The target is a DNA transformation protein from the Pasteurellaceae. Its binding site combines aromatic and aliphatic side chains on strands and loops with a basic loop and one face of a helix.

Target sequence: MAISPKKFQYLKEIFSPLGEINFKSYFSYLGIFKDDTMFALYDHKNDRLYLRRSAQFYPEIIRTIPIHFLIDRRIGKQQSHIFYLIPSSIIHNLHLYTHWILSAIEEYQTAKAKLISQNKNKIRLLPNLNINIERLLSRIEIYTVDDLKNVGVINAFVKLIMLGLEVTELLLFKLYAALEHKYIYMLSKQEKQSLLIEADLSLYNAGLRKRFTISQAS

Starting minibinder, 89 residues: DDDEDRRFLDSRRKEHNGVKVKIFLYEKGDVIVVAVKARSEEGDYLRDEMDIPKENLEDITRAELFRDAFKHALHFWSHLFPDFEYDED

Predicted complex (target, then binder):
Amino acid sequence: MAISPKKFQYLKEIFSPLGEINFKSYFSYLGIFKDDTMFALYDHKNDRLYLRRSAQFYPEIIRTIPIHFLIDRRIGKQQSHIFYLIPSSIIHNLHLYTHWILSAIEEYQTAKAKLISQNKNKIRLLPNLNINIERLLSRIEIYTVDDLKNVGVINAFVKLIMLGLEVTELLLFKLYAALEHKYIYMLSKQEKQSLLIEADLSLYNAGLRKRFTISQAS
Amino acid sequence: DDDEDRRFLDSRRKEHNGVKVKIFLYEKGDVIVVAVKARSEEGDYLRDEMDIPKENLEDITRAELFRDAFKHALHFWSHLFPDFEYDED
């Protein structure tokens, strides 16, 4: 249950060649961090230490130790081959193997930076939007947030109507609010009215019937 | 000795970026058991638990305990499944 102060000191000592490290408790595991990257997992119940796999040095790792990946039935599907058990012979000589750990950290940080960059451009991750709306927009060749910005929400909405899709003004409001980084409930009545007027003009210019003009003029 | 001697106290759920997290609280003697069940639409999952002595929770509200448990679960998830982004203060 609780990890003894002696064990924390021991873990600090074995990883001292890496400089500053931090610990964070994750239920039955202790996460071991450098530069905000969890490079190791300690299973304190079974006294087993696992390191994040380095793709760069994997061939050296499998030539140096028998590889035993973390297999935990409670953690599933895509976690296999990410963490491997570190034997005592490596632990006692960790200063010789820091490149395994540092490369794994760099690989993780590079992957996360790429994911963060990609996620900023993912339509389904914007407020109000989801995978179904992302798929809908892909039918008019809008795949990214940048694509949507370049086409514009009004033009995208009209293109969807031109494909014969049953979409309502709610989608227009969701797309606009998403690009403004607002939840749909944060749109004012005036903003909504302006969007509907602009959409009707764009529909008309595309040879379609206006949909949202109120019978009452203004 | 037996998980059957735990008493359900409360549970809450949260979804973040396609990961659904449920946190369950149980009473077991002098500990509170905090259990997590998390899953994604892609089929990744995490099930785990920890025992926290009741004395360690004397100054923590139940809402604070849930909030911390969700943050820990999602942060752990982000390191177990690298395709998931989480950075919540």
């Amino acid at each position: 249950m609780a990890i003894s102060p002696k064990k924390f000191q021991y873990l600090k000592e074995i990883f001292s060649p890496l400089g500053e490290i931090n610990f964070k408790s994750y239920f039955s595991y202790l996460g071991i961090f450098k530069d905000d990257t969890m490079f190791a997992l300690y299973d304190h119940k079974n006294d087993r230490l696992y390191l994040r796999r380095s793709a760069q040095f994997y061939p050296e790792i499998i030539r140096t130790i028998p590889i035993h990946f973390l297999i935990d039935r409670r953690i599933g599907k895509q976690q296999s081959h990410i963490f491997y058990l570190i034997p005592s012979s490596i632990i006692h000589n960790l200063h010789l193997y820091t490149h395994w750990i540092l490369s794994a950290i760099e690989e993780y940080q590079t992957a996360k930076a790429k994911l963060i960059s990609q996620n900023k451009n993912k339509i389904r991750l914007l407020p109000n939007l989801n995978i179904n709306i992302e798929r809908l927009l892909s039918r008019i060749e809008i795949y990214t947030v940048d694509d949507l910005k370049n086409v514009g929400v009004i033009n995208a909405f009209v293109k969807l109507i031109m494909l014969g899709l049953e979409v309502t003004e709610l989608l227009l409001f969701k797309l606009y609010a998403a690009l403004e980084h607002k939840y749909i409930y944060m749109l004012s009545k005036q903003e909504k009215q302006s969007l509907l007027i602009e959409a009707d003009l764009s529909l008309y210019n595309a040879g379609l019937r206006k949909r949202f003009t109120i019978s009452q003029a203004s | 000795d037996d998980d059957e001697d735990r008493r359900f106290l409360d549970s809450r759920r949260k979804e973040h970026n396609g990961v659904k997290v449920k946190i369950f609280l149980y009473e077991k003697g002098d500990v509170i058991v905090v259990a997590v069940k998390a899953r994604s639409e892609e089929g990744d999952y995490l099930r785990d638990e920890m025992d926290i002595p009741k004395e360690n929770l004397e100054d923590i509200t139940r809402a604070e305990l849930f909030r911390d448990a969700f943050k820990h679960a999602l942060h752990f998830w982000s390191h177990l499944f690298p395709d998931f982004e989480y950075d919540e203060d």

All structures and binding outcomes here are computed predictions, with no experimental measurement behind them.

The binder's helix lies against target Y26, F27, F33 and M38, its fourth strand follows target R73–G76, and the loop after its helix reaches target K112. Each candidate mutates the parent, the best binder so far.

The first candidate is H79→T/L80→M/F81→T, around the end of the helix. H79 touches target F33, T37, M38 and Y108, L80 meets target I75, and F81 meets target Q78. Under these mutations, predicted binding is far worse. No reliable pose emerges, so the loss cannot be traced to one residue.

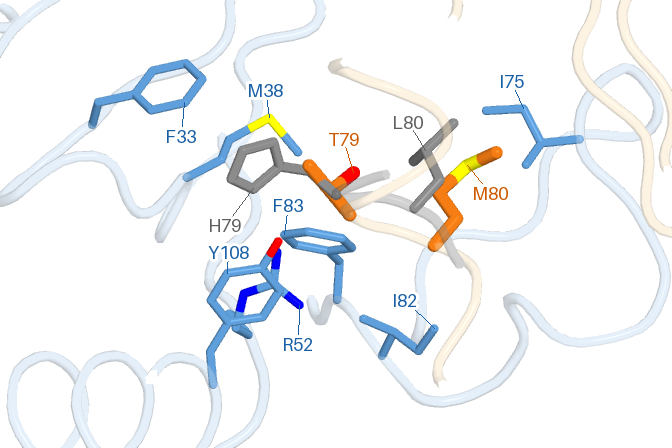
H79→T/L80→M overlaid on the parent's pose near target F33, M38, I75 and Y108, with old side chains gray, new ones orange and target residues blue. These views use one predicted model apiece and draw its polar contacts as dashes; the text follows the consensus of the predictions, so the two can differ.

E42→T/Y45→M/F76→V alters a loop residue hydrogen-bonded to target K77, a strand tyrosine lying along target R74–G76, and a helix ring nestled among target Y26, Y29, M38 and L41. We would expect binding far weaker than the parent's. The binder cannot be placed with confidence, perhaps because too much aromatic surface disappears at once.

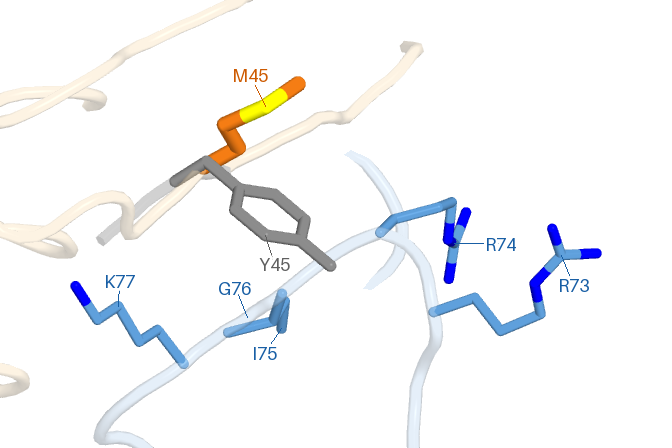
Y45→M overlaid on the parent's pose beside target R73–K77.

In D44→M/L46→P/F81→M, the original D44 grazes target G76–Q78, L46 rests on target I75, and F81 on target Q78. This variant is predicted to associate far less readily than the parent. No convincing complex forms. Proline, lacking an amide hydrogen, may disrupt the fourth strand, though its effect is not isolated.

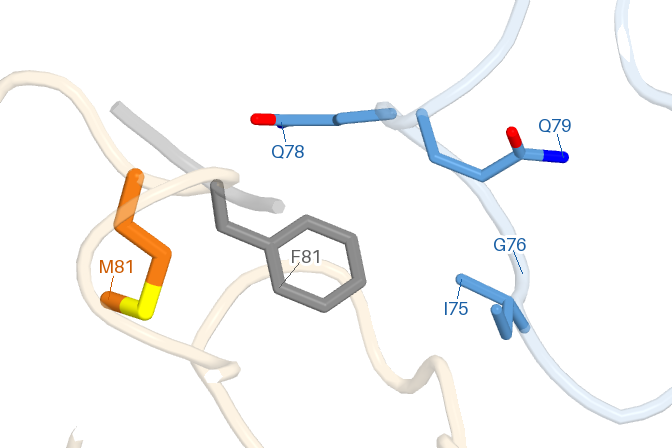
F81→M overlaid on the parent's pose near target I75, G76, Q78 and Q79.

V36→I enlarges a third-strand residue that touches target F27. Once it is made, the modelled interaction is undermined. Isoleucine meets the same ring, so the contacts leave the loss unexplained.

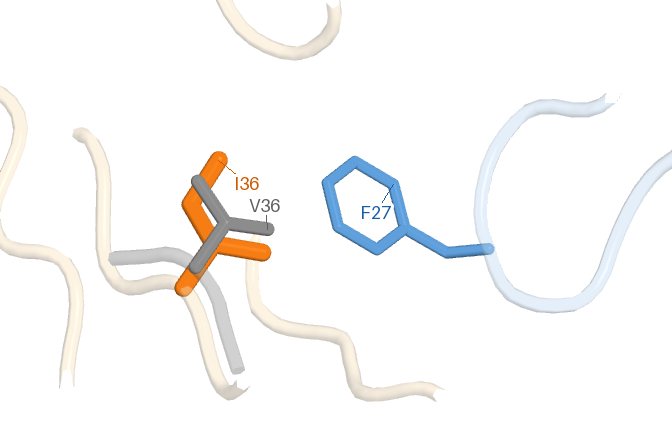
V36→I beside target F27.

H75→D replaces a helix histidine that lies against target K24, Y26 and F33 and hydrogen-bonds to that tyrosine. This binder is predicted to bind more strongly and becomes the parent. Aspartate keeps the bond to target Y26. Binder H72 gains a hydrogen bond to the backbone of target S25, and binder F76 and L80 reach target F27 and M38, respectively, although binder H79 loses target T37 and Y108. A smaller, negative side chain may let the helix settle while complementing target K24.

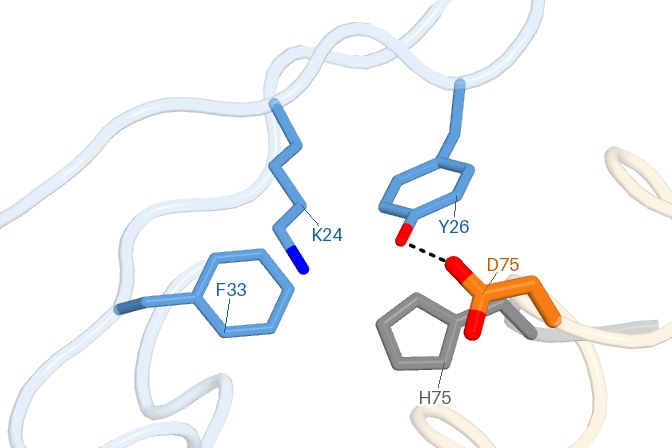
H75→D with target K24, Y26 and F33.

F76→M exchanges the helix ring now surrounded by target Y26, F27, Y29, M38 and L41. Bearing it, the binder is expected to bind less strongly. Methionine retains only target Y26, and binder H72 and F84 also lose contacts. A flexible chain apparently cannot fill this hydrophobic patch as a broad ring does.

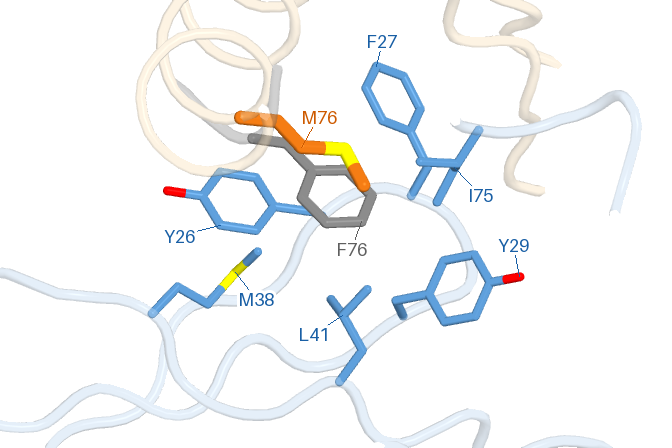
F76→M among target Y26, F27, Y29, M38 and L41.

D75→P removes the aspartate hydrogen-bonded to target Y26. Under this mutation, computed binding is far worse. The binder adopts a different pose, with proline merely brushing target L125. Proline probably distorts the helix as well as forfeiting the bond.

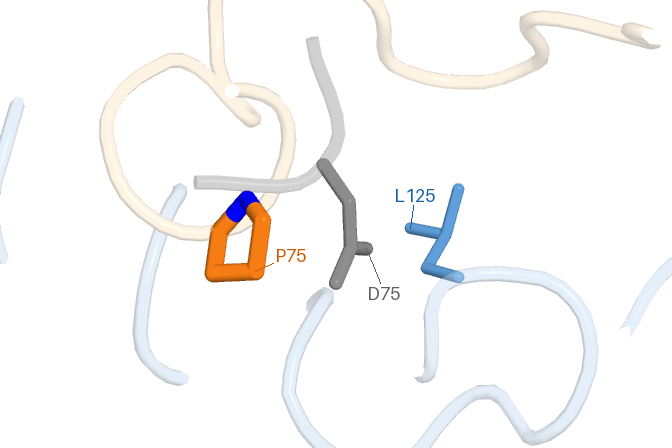
D75→P near target L125, with the parent overlaid on the candidate's pose.

V36→R/Y45→R/H79→R changes residues that touch, respectively, target F27, target R73–G76, and target Y26, F33 and M38. We would expect much weaker binding than the parent's. The binder docks differently: R36 grazes target Y183, R45 has no lasting partner, and the R79 backbone bonds to target N119. Added positive charge plausibly suits neither the hydrophobic patch nor its basic surroundings.

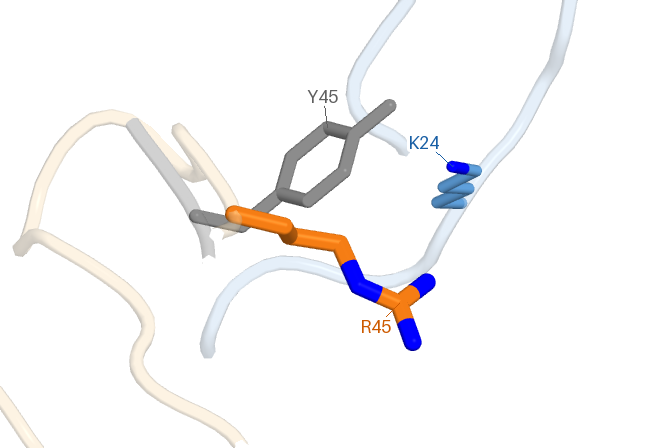
Y45→R with target K24, the parent overlaid on the candidate's pose.

Y45→S trims the strand residue that lies along target R73–G76 and pairs with the backbone of target G76. The variant is predicted to associate about as readily as the parent, which is retained. Serine makes no persistent contact and binder L46 loses target I75, while binder H72 replaces F76 against target F27. The tyrosine seems dispensable in this parent, for reasons the contacts do not reveal.

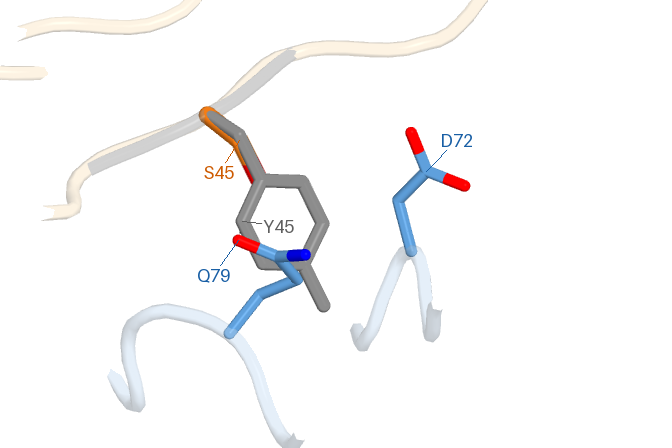
Y45→S with target D72 and Q79, the parent overlaid on the candidate's pose.

V36→S/D44→E/F81→I changes the valine against target F27, an aspartate skimming target G76 and K77, and a loop ring now against target I82. Once these mutations are made, the predicted interaction is severely undermined. There is no dependable pose to inspect, but reduced hydrophobic packing, within the binder or against the target, could contribute.

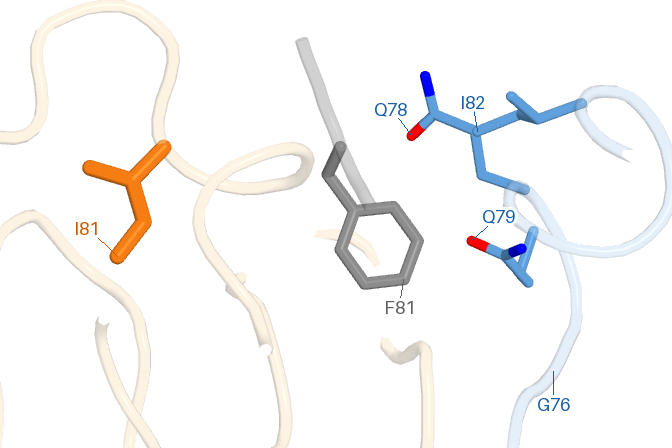
F81→I overlaid on the parent's pose near target G76, Q78, Q79 and I82.

F84→Y adds a hydroxyl to a loop residue whose backbone hydrogen-bonds to target K112. This binder is computed to bind more weakly than the parent. Tyrosine only skims target K112 and L115, and binder S78 loses its backbone bonds to target Y108 and K112. The hydroxyl may be hard to accommodate, displacing the loop from the target helix.

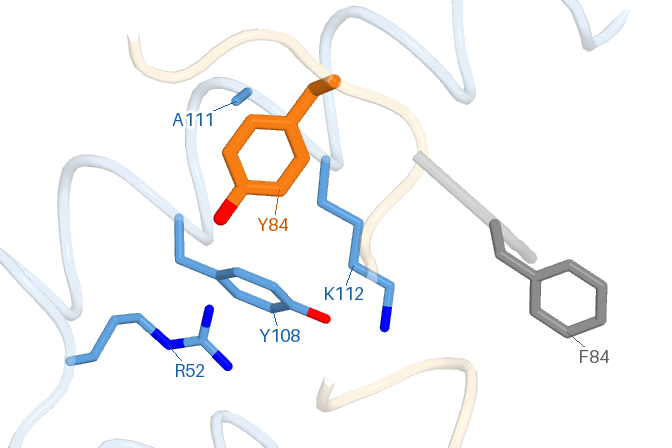
F84→Y with target R52, Y108, A111 and K112, the parent overlaid on the candidate's pose.

V36→M/R47→K/D48→P alters the strands. V36 touches target F27, R47 pairs backbones with target R74, and D48 lies against target F27 and hydrogen-bonds to target S28. Bearing these mutations, the binder is predicted to bind less strongly. M36 still meets target F27 and P48 touches target F27 and Y29, but K47 disengages and the hydrogen bonds at 47 and 48 vanish. Their loss is a likely cause, though no mutation is tested alone.

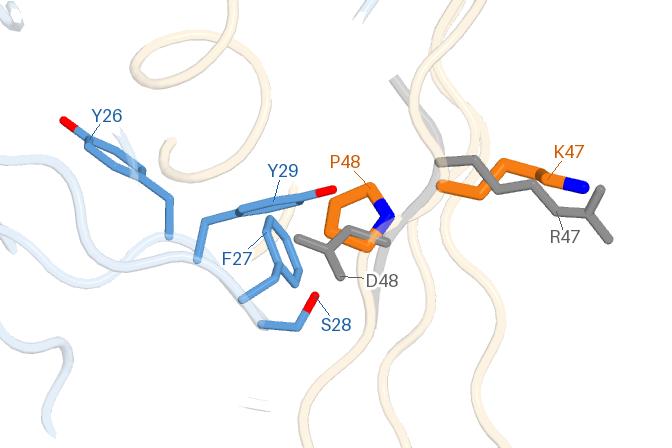
R47→K/D48→P near target Y26–Y29, with the parent overlaid on the candidate's pose.

E49→D/D68→F/H72→M spans strand and helix. E49 brushes target F27 and S28, D68 has no stable target partner, and H72 touches target Y26 and bonds to the backbone of target S25. Under these mutations, predicted binding is better, and the candidate becomes the parent.

In a shifted pose, D49 pairs backbones with target S28, and both D48 and D49 form salt bridges with target K45. M72 covers target Y26 and F27, while F68 has no steady contact. Binder F84 gains packing against target Y108 and A111 as binder S78 loses its backbone bonds. Charge pairing and hydrophobic cover may both help, but their shares cannot be separated.

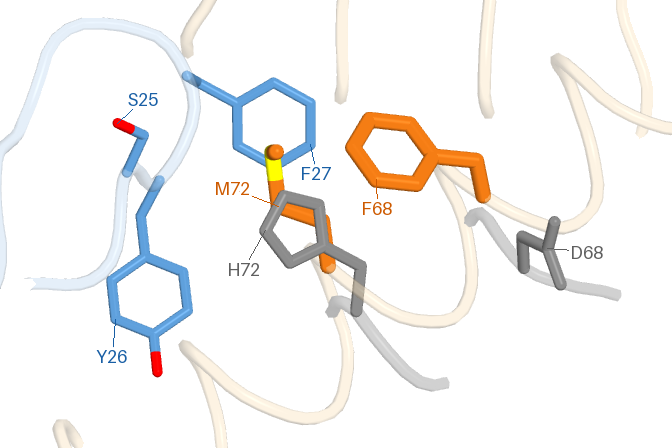
D68→F/H72→M with target S25, Y26 and F27.

Y45→T replaces the tyrosine that covers target R73–G76 and now bonds to the backbone of target D72. We would expect binding weaker than the parent's. Threonine hydrogen-bonds to target G76, but the ring's packing is gone, the pose shifts, and binder F84 leaves target Y108 and A111. Since serine is tolerated in the earlier parent, the cost may reflect threonine's branching or a greater reliance on tyrosine in this parent.

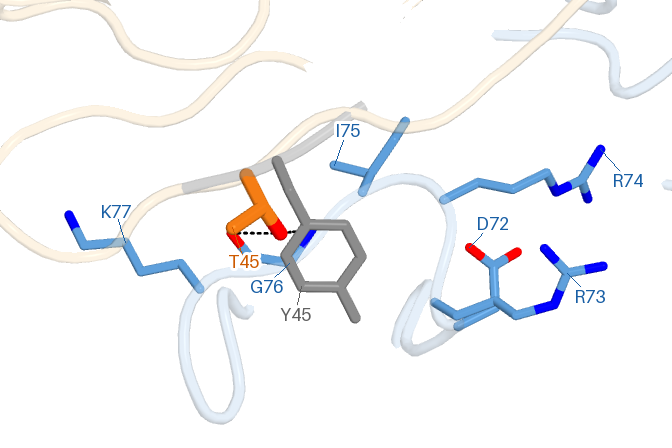
Y45→T beside target D72–K77.

In R47→E/F84→Y/E88→G, the original R47 lies against target R74, F84 sits among target Y108, A111, K112 and L115, and E88 forms a salt bridge with target R53. The variant is predicted to associate less readily than the parent. E47 keeps the backbone pairing, but Y84 scarcely reaches the target helix and G88 loses the bridge. The pose shifts, and new contacts with target Y185 apparently fail to compensate. The result agrees with F84→Y alone, though the other mutations may contribute.

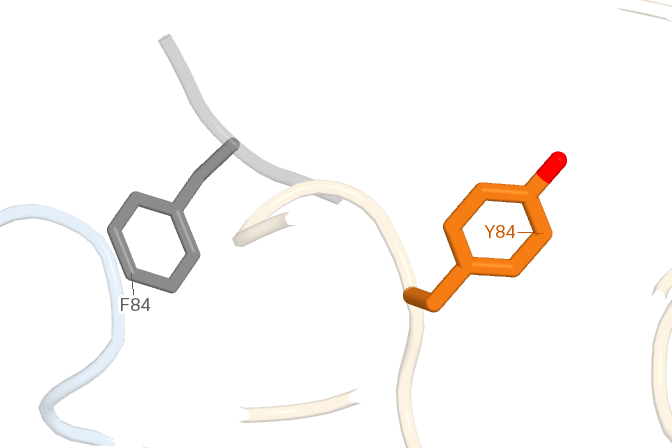
F84→Y, with the parent overlaid on the candidate's pose.

The best design carries E49→D/D68→F/H72→M/H75→D. It is predicted to bind far better than the starting binder, with a confidently modelled interface.

Final sequence: DDDEDRRFLDSRRKEHNGVKVKIFLYEKGDVIVVAVKARSEEGDYLRDDMDIPKENLEDITRAELFRFAFKMALDFWSHLFPDFEYDED

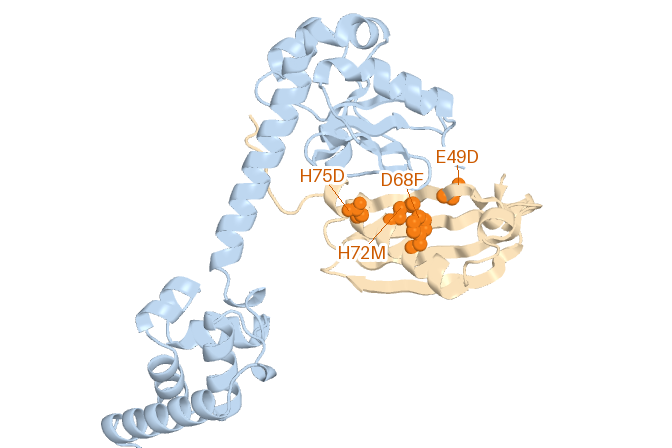
The final complex, with the target pale blue, the binder pale orange and the side chains of E49→D/D68→F/H72→M/H75→D as orange spheres.

The predictions favor a hydrophobic center bordered by acidic side chains. At the center, binder F76 spreads its ring over target Y26, Y29, M38 and L41, binder V36 and M72 meet target F27, and binder H79 rests on target F33 and M38. At the border, binder D75 pairs with target K24, binder D48 and D49 with target K45, and binder E88 with target R53. Binder residues 45–47 hold the target's basic loop, with tyrosine preferred to threonine at 45, and binder position 84 favors phenylalanine against the target helix. Single mutations support V36, D75, F76 and F84, whereas D49, F68 and M72 are supported only as a set.

The predictions disfavor isoleucine at 36, methionine at 76, tyrosine at 84 and proline at 75. Less directly, combined mutations argue against proline in the fourth strand and against loading the interface with arginines.